User: A loop phenylalanine stands out at this site on a bacterial DUF6429 domain-containing protein. How does this antibody Fv meet it?

Target: MRCDEDKVNDAVLALLMLTAHEEGEFAARAWKGHDWDVLNRLHEKGFIGDPVSKAKSVLLTPAGLAKGRKLFEELFAKPS

Starting Fv: VH: QVQLQESGPGLVKPSETLSLTCTVSGFTVEDNNNHWVRQAPGKGLEWLGVIFFDGTIKYNTPFTSRLTISVDTSKNQFSLKLSSVTAADTAVYYCARQELFGLDHWGQGTLVTVSS VL: EIVLTQSPDFQSVTPKEKVTITCRASQSVSFSLHWYQQKPDQSPKLLIKHGDELDSGIPSRFSGSGSGTDFTLTINSLEAEDAATYYCQQDYKLPVTFGQGTKLEIK

The two are predicted to dock like this:
């Protein structure tokens, strides 16, 4: 099945918001429960810290947090 | 190759406006968070504010009424204006980049003296 | 505002000794604490980010640990070039704040 990698990247970044924790102004952590290739691409784009580590979570960068929140709102948030 | 350079007058009279520009190279101002920090002679570091990559601006509370931070993407610059200065505003002023975590690159700093 | 208190304010140390500097936050900053080195007449230089990760190009004799409210910077074998003032900084909540600094001198 062929897929749009940019759309996959966006979907996973948005889904990281479901497990975002220890959330500060410039960073947060989120669980690594996603495809490694996608996490690596998000890292290359500057949205998350290096997913290759012993930690069960990745750091969300300032850009990753901002884009992840926006994408989550667009894709998954319930209408009020 | 990432560089930040502060520029502006080194002497400002009391009650006037301190104006500084940070010129950057090796990165683009609109893709990073950009901060201003100052250090009075012999003292510690004081954060002044940030302009986020999305254009949002936040100031340290004591400066909210006097401080303006702005960006000029066409010149790859961001700027600081501090109005109604007093001798307490004498300090070395730094611009600094935040790409990911922490202030990973700093300018060399410029001393601004407030004196008649 | 989150106050960061460093200890000690000043320490005179012998080369090759182990040096420990602490930073205590008035409330939890989670992992969002960074360490900077400032040599005389120079701008600060990022050493350690989010508690424990060395910035690129920083010697391995530097290490950081801690989370929440208590953080430690360690220099395992002090070299003469490490004489400087060290600052911790939190960016968990605005305003961004710095510790008061710890000055290290070589005996």
């Amino acid at each position: 099945m062929r897929c749009d990698e940019d759309k996959v990247n966006d979907a996973v970044l948005a889904l990281l918001m479901l497990t975002a924790h220890e959330e500060g102004e410039f960073a947060a952590r989120a669980w690594k429960g996603h495809d490694w290739d996608v996490l690596n691409r998000l890292h290359e784009k500057g949205f998350i810290g290096d997913p290759v580590s012993k930690a069960k979570s990745v750091l969300l960068t300032p850009a990753g947090l901002a884009k992840g929140r926006k994408l989550f709102e667009e894709l998954f948030a319930k209408p009020s | 190759q990432v560089q930040l350079q502060e520029s502006g007058p080194g002497l400002v009279k009391p009650s006037e406006t301190l104006s500084l520009t940070c010129t950057v190279s090796g990165f683009t101002v609109e893709d990073n968070n950009n901060h201003w920090v100052r250090q009075a002679p012999g003292k510690g570091l004081e954060w002044l504010g940030v302009i986020f990559f999305d254009g949002t601006i936040k100031y340290n509370t004591p400066f909210t009424s006097r401080l303006t931070i702005s960006v000029d993407t066409s010149k790859n610059q961001f700027s600081l204006k501090l109005s109604s200065v007093t001798a307490a505003d004498t300090a070395v002023y730094y611009c600094a980049r935040q790409e990911l975590f922490g202030l990973d690159h700093w300018g060399q700093g410029t001393l601004v003296t407030v004196s008649s | 505002e989150i106050v960061l208190t460093q200890s000690p304010d000043f320490q005179s140390v012998t080369p090759k000794e182990k040096v420990t500097i602490t930073c205590r936050a008035s409330q939890s900053v989670s992992f969002s604490l960074h360490w900077y080195q400032q040599k005389p007449d120079q701008s600060p230089k990022l050493l350690i980010k989010h508690g424990d990760e060395l910035d690129s190009g920083i010697p391995s004799r530097f290490s950081g640990s801690g989370s929440g409210t208590d953080f430690t910077l360690t220099i395992n074998s002090l070299e003469a070039e490490d004489a400087a003032t060290y600052y911790c900084q939190q960016d968990y909540k605005l305003p961004v704040t710095f510790g008061q600094g710890t000055k290290l001198e070589i005996k």

Expert: That residue, target Phe26, is surrounded by heavy-chain His35, Phe52 and Gln98 and light-chain Asp91 and Leu94. Nearby, heavy-chain Phe101 and light-chain Phe31 cover the target's strands, and heavy-chain Phe53 meets a helix. Numbering is sequential along each chain. All structures and binding changes here are computed predictions rather than measurements.

User: Suppose heavy-chain Gln98Trp is introduced. What happens to binding?

Expert: It probably weakens. Gln98, in CDR-H3, rests against target Phe26, whereas the mutant has no reliable predicted pose. Tryptophan may be too bulky for that space. The starting Fv remains the parent, which only a better mutant replaces.

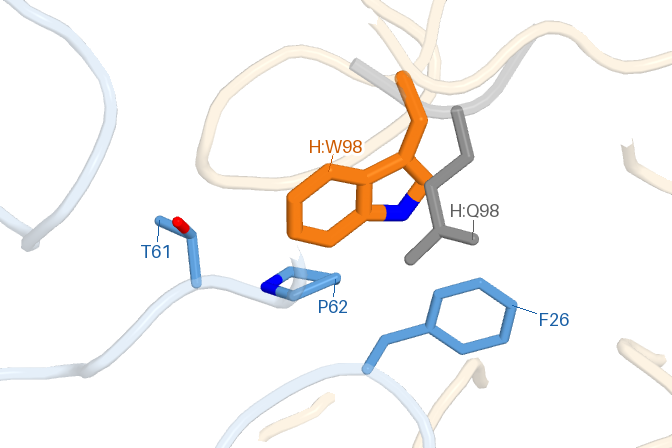
Heavy-chain Gln98Trp, with the old side chain gray, the new one orange, and target Phe26, Thr61 and Pro62 blue. The close-ups each come from a single predicted structure, whose polar contacts are dashed; some don't hold up in repeat predictions, and the text doesn't count them.

User: What's light-chain Tyr92Arg likely to do to binding?

Expert: Likely nothing. This CDR-L3 tyrosine lies against target Glu23 and Gly24, and arginine trades that packing for a hydrogen bond to the Glu23 backbone. Both make a backbone-to-backbone hydrogen bond with target Glu25, which may explain the tolerance.

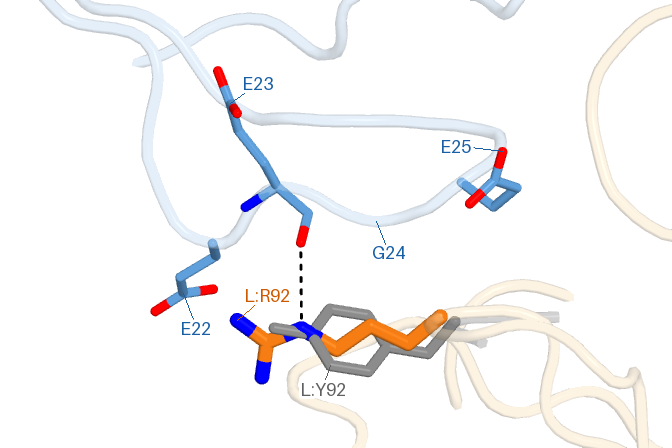
Light-chain Tyr92Arg beside target Glu22, Glu23, Gly24 and Glu25.

User: Tell me plainly whether heavy-chain Phe53Tyr helps or harms.

Expert: Neither, by the prediction. Phe53, in CDR-H2, touches target Pro62, Ala63 and Ala66 on the helix. Tyrosine keeps the alanines but loses the proline, and its hydroxyl finds no partner on the target.

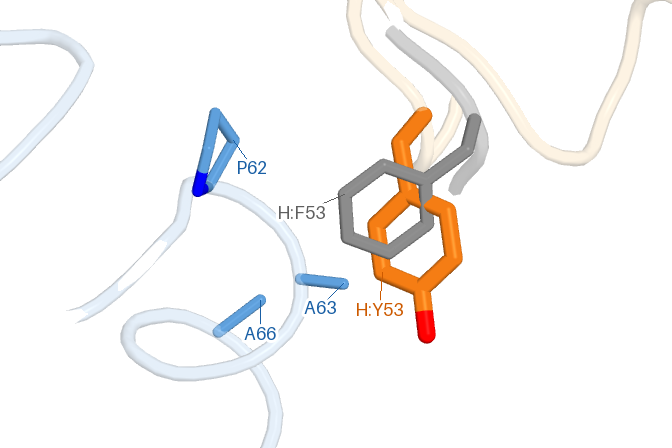
Heavy-chain Phe53Tyr with target Pro62, Ala63 and Ala66.

User: Suppose light-chain Asp91Ile goes in. What follows?

Expert: Binding probably weakens. Asp91, in CDR-L3, sits against target Phe26, and with isoleucine the Fv cannot be placed with confidence. A hydrophobic side chain might seem suited to a neighboring aromatic ring, but branching close to the backbone may fit poorly here.

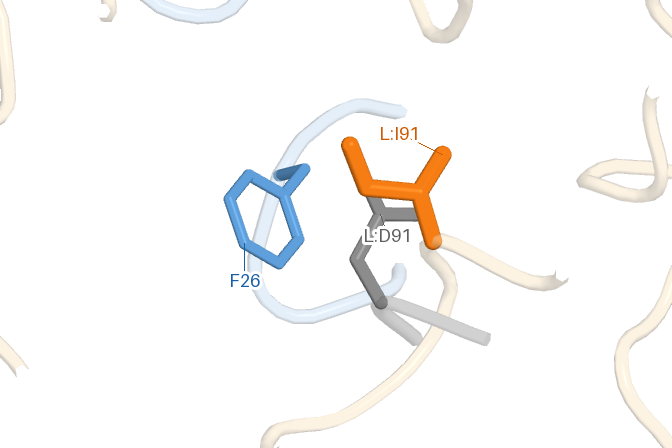
Light-chain Asp91Ile next to target Phe26.

User: What's heavy-chain Phe53Leu likely to do?

Expert: Likely enhance binding. Leucine keeps target Pro62 and Ala63 and gives up Ala66. Elsewhere, heavy-chain Val50 now meets target Phe26, and light-chain Ser30 settles against target Glu22. A smaller hydrophobic side chain at the helix may let the Fv seat better. This mutant becomes the parent.

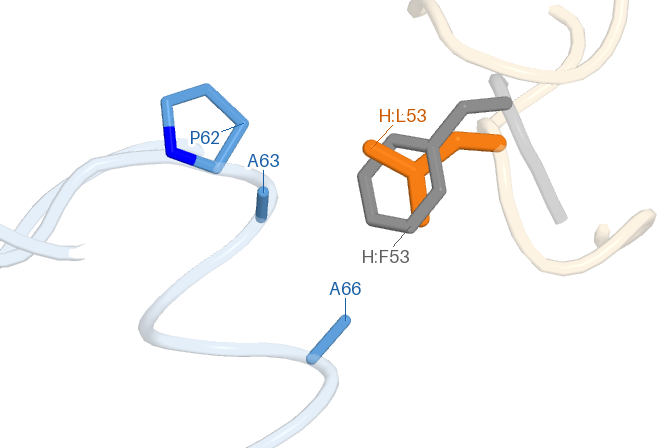
Heavy-chain Phe53Leu with target Pro62, Ala63 and Ala66.

User: Does heavy-chain Phe52Leu help or harm?

Expert: Neither, as modelled. Leucine at this CDR-H2 position touches target Phe26 as phenylalanine does, so an aromatic ring seems unnecessary. Some packing elsewhere disappears, including heavy-chain Val50 with target Phe26 and heavy-chain Phe101 with target Leu60, at no evident cost.

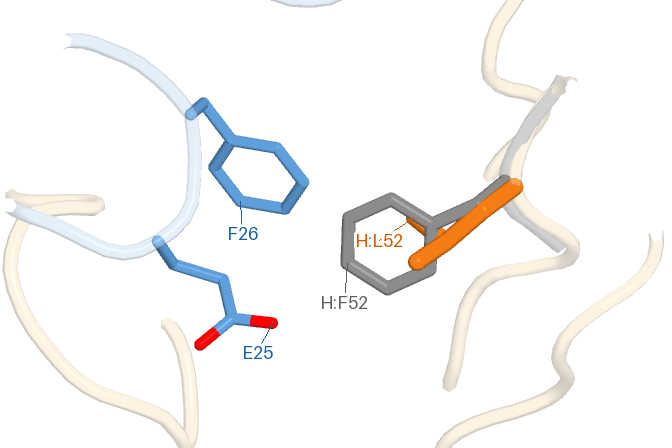
Heavy-chain Phe52Leu beside target Glu25 and Phe26.

User: Suppose that position grows, with heavy-chain Phe52Trp. What happens?

Expert: Probably little change at all. The larger ring still meets target Phe26. Heavy-chain Leu53 loses target Pro62 and light-chain Val96 loses target Phe26, so the bulk seems to be accommodated by small shifts that bring no advantage.

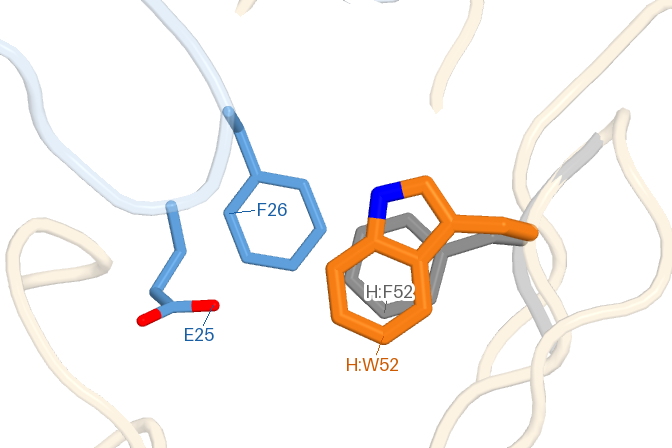
Heavy-chain Phe52Trp beside target Glu25 and Phe26.

User: What's the likely effect of light-chain Val96Ile?

Expert: Likely none. Valine and isoleucine both reach target Phe26 from CDR-L3. The extra carbon finds no new target residue, while the packing that heavy-chain Val50 and light-chain Ser30 contribute in the parent drops away.

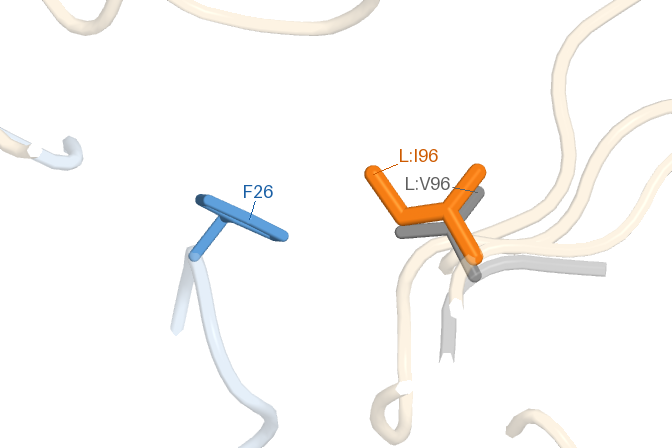
Light-chain Val96Ile next to target Phe26.

User: Plainly, does heavy-chain Asp54Glu help or harm?

Expert: Neither is predicted. Asp54, in CDR-H2, has no consistent contact with the target, and the longer glutamate only grazes target Ala66. An alanine methyl group has little to offer a carboxylate.

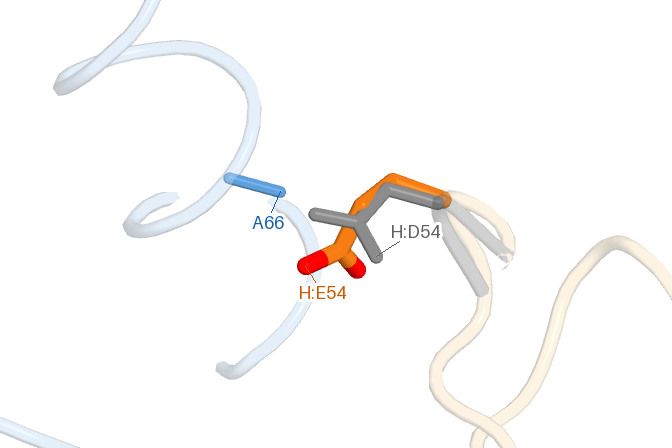
Heavy-chain Asp54Glu with target Ala66.

User: Suppose heavy-chain Phe52Ile is introduced. How does binding respond?

Expert: It probably stays much the same. Isoleucine takes over the contact with target Phe26, although heavy-chain Val50 and light-chain Val96 lose theirs. This position appears to accept branching near the backbone too.

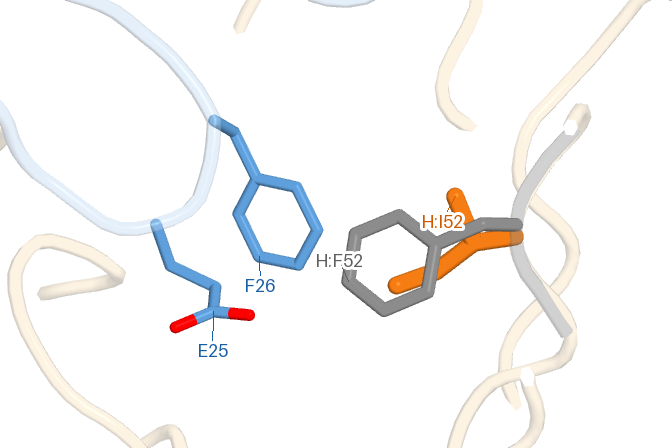
Heavy-chain Phe52Ile beside target Glu25 and Phe26.

User: What's heavy-chain Phe52Tyr likely to do?

Expert: Likely very little. Tyrosine keeps target Phe26 and adds packing and a hydrogen bond with target Glu25, while light-chain Ser30 and Val96 lose packing. These may cancel, or the new bond may be worth little more than the bonds to water it replaces.

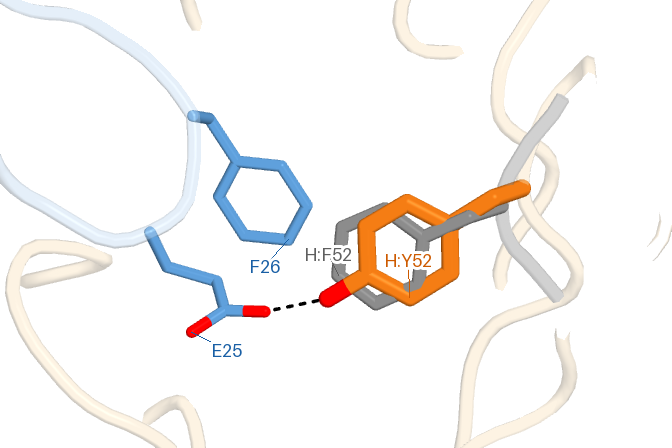
Heavy-chain Phe52Tyr beside target Glu25 and Phe26.

User: Tell me whether light-chain Tyr92Gly helps or harms.

Expert: It harms predicted binding. In the parent, Tyr92 leans on target Gly24 and pairs its backbone with that of target Glu25. The mutant yields no dependable pose. Glycine could make the same hydrogen bond in principle, but losing the side chain may leave the loop too flexible to hold it.

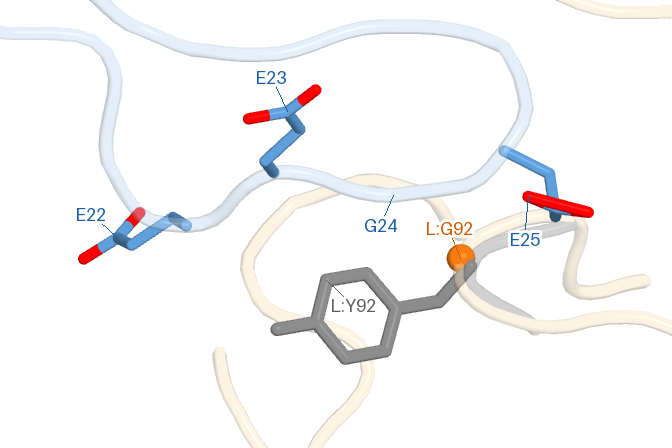
Light-chain Tyr92Gly laid onto the parent's pose, with target Glu22 through Glu25.

User: Suppose it is light-chain Tyr92His instead. What happens?

Expert: Probably little change. Histidine preserves both the contact with target Gly24 and the backbone bond to target Glu25. Alongside arginine and glycine, this suggests that having a side chain here matters more than its exact identity. The parent still carries only heavy-chain Phe53Leu.

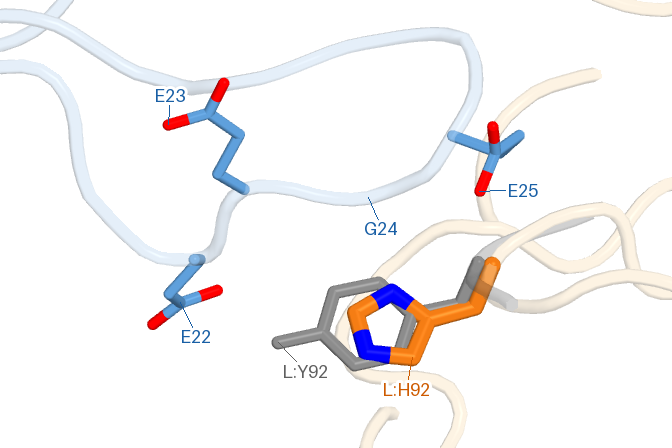
Light-chain Tyr92His with target Glu22 through Glu25.

User: What's heavy-chain Gln98Leu likely to do to binding?

Expert: Likely enhance it greatly. Glutamine touches only target Phe26, while leucine bridges Phe26 and target Pro62. Heavy-chain Asn33, Phe52 and Phe101 also gain target Phe26, Glu25 and Gly49, respectively, though light-chain Ser30 and Val96 lose packing. The space between the target's phenylalanine and proline rings plausibly suits a medium hydrocarbon side chain better than a polar amide or a bulky tryptophan. The parent is now heavy-chain Phe53Leu + Gln98Leu.

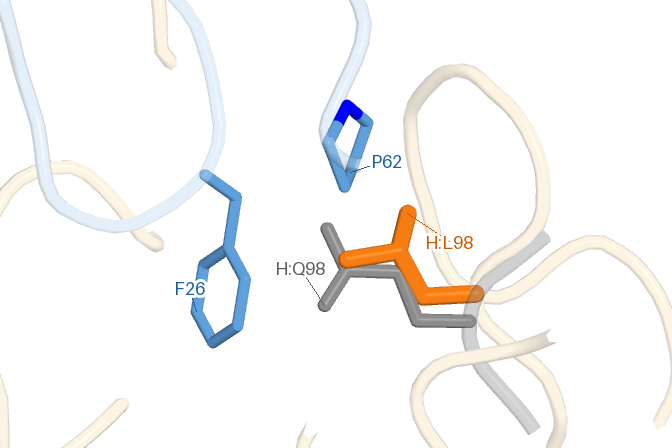
Heavy-chain Gln98Leu with target Phe26 and Pro62.

User: Is light-chain Leu94Ile a help or a harm?

Expert: Neither, as computed. Both isomers lie against target Glu25 and Phe26 from CDR-L3. A salt bridge appears between heavy-chain Lys58 and target Glu25, but such pairs often add little when water competes for the charges.

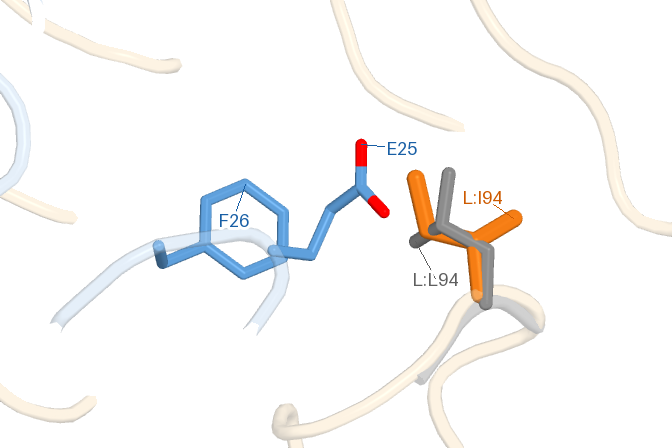
Light-chain Leu94Ile beside target Glu25 and Phe26.

User: Suppose light-chain Asp91Val is introduced. What becomes of binding?

Expert: It probably weakens severely. The parent's aspartate adjoins target Phe26, but the mutant has no trustworthy pose whose contacts could explain the loss. Valine, like isoleucine, branches near the backbone and removes the carboxylate, so either shape or polarity could be responsible.

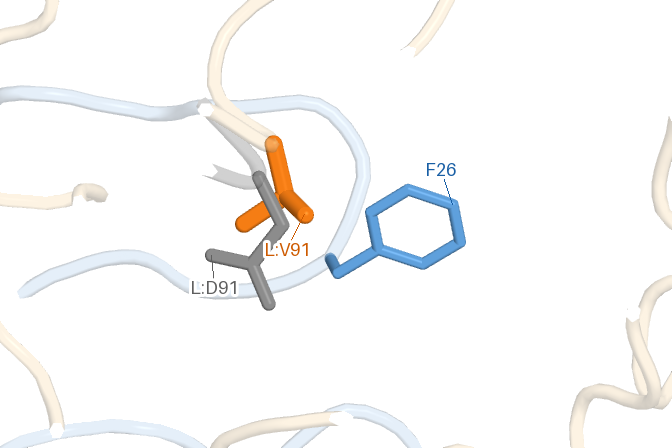
Light-chain Asp91Val next to target Phe26.

User: What's the likely effect of heavy-chain Phe101Tyr?

Expert: Likely a large loss of binding. This CDR-H3 phenylalanine nestles among target Ala27, Gly49, Leu59, Leu60 and Thr61. Tyrosine hydrogen-bonds to the Gly49 backbone but keeps its packing only with Leu59 and Thr61. Heavy-chain Phe52 and Leu100 also lose target Glu25 and Gly46, respectively, and light-chain Phe31 loses target Ala28. The hydroxyl seems to push the ring out of a snug seat, costing more than its bond repays. The parent keeps phenylalanine.

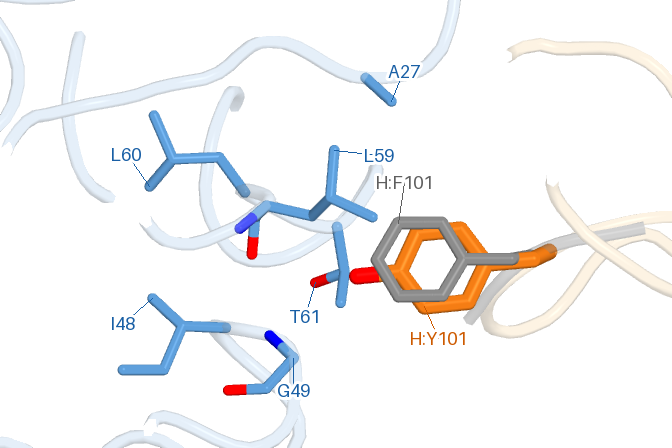
Heavy-chain Phe101Tyr among target Ala27, Gly49, Leu59, Leu60 and Thr61.

User: Tell me plainly whether heavy-chain Asn33Pro helps or harms.

Expert: It is predicted to help. Asn33, in CDR-H1, touches target Phe26, and proline reaches target Pro62 as well, though light-chain Tyr92 loses target Glu23. As at heavy-chain position 98, a nonpolar side chain replaces an amide and spans both rings, which may explain the gain. Proline may also stiffen the loop. This mutation is kept.

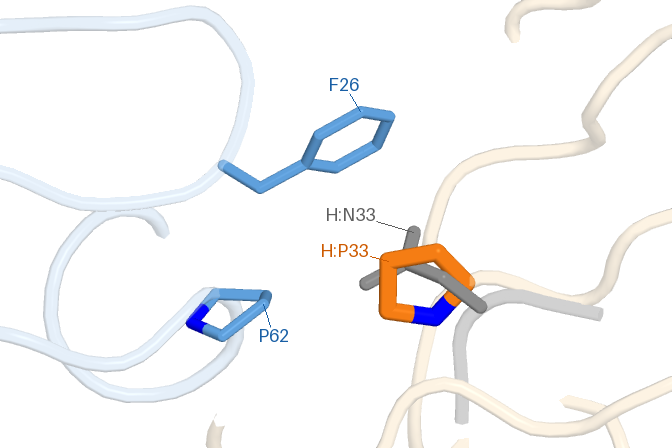
Heavy-chain Asn33Pro with target Phe26 and Pro62.

User: Which design ranks best overall?

Expert: Heavy-chain Asn33Pro + Phe53Leu + Gln98Leu, with the light chain unchanged. Its predicted binding is far better than the starting Fv's, and its interface is modelled with confidence.

Final Fv: VH: QVQLQESGPGLVKPSETLSLTCTVSGFTVEDNPNHWVRQAPGKGLEWLGVIFLDGTIKYNTPFTSRLTISVDTSKNQFSLKLSSVTAADTAVYYCARLELFGLDHWGQGTLVTVSS VL: EIVLTQSPDFQSVTPKEKVTITCRASQSVSFSLHWYQQKPDQSPKLLIKHGDELDSGIPSRFSGSGSGTDFTLTINSLEAEDAATYYCQQDYKLPVTFGQGTKLEIK

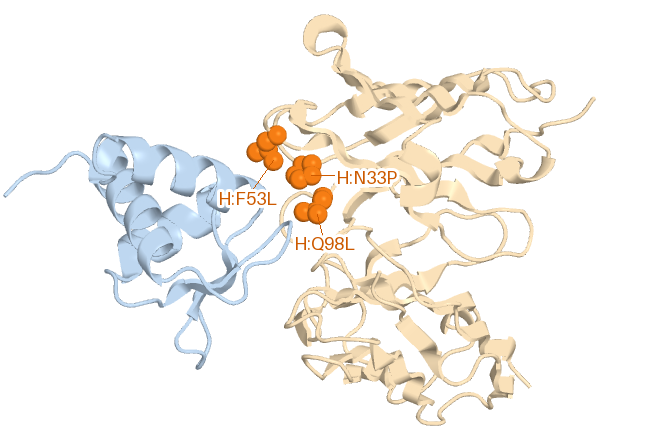
The whole final complex, with the target pale blue, the Fv pale orange, and heavy-chain Pro33, Leu53 and Leu98 as orange spheres.

User: What does this target want from a binder?

Expert: The predictions favor a close, largely nonpolar fit around target Phe26 and Pro62. Heavy-chain Pro33 and Leu98 span both, and leucine at heavy-chain position 53 suits the helix better than phenylalanine or tyrosine. Heavy-chain His35 and Val50 also border target Phe26, and light-chain Phe31 and His50 cover target Leu59, though no mutant tests them.

They also favor keeping phenylalanine at heavy-chain position 101, aspartate at light-chain position 91, and a residue such as tyrosine, histidine or arginine at light-chain position 92, whose backbone pairs with target Glu25. Heavy-chain position 52 accepts aromatic or aliphatic side chains, and conservative mutations at heavy-chain 54 and light-chain 94 and 96 change little.

They disfavor tryptophan at heavy-chain 98, tyrosine at heavy-chain 101, valine or isoleucine at light-chain 91, and glycine at light-chain 92. No mutant that adds a hydrogen bond or salt bridge ranks higher for it, and the predicted gains all come with nonpolar side chains of modest size.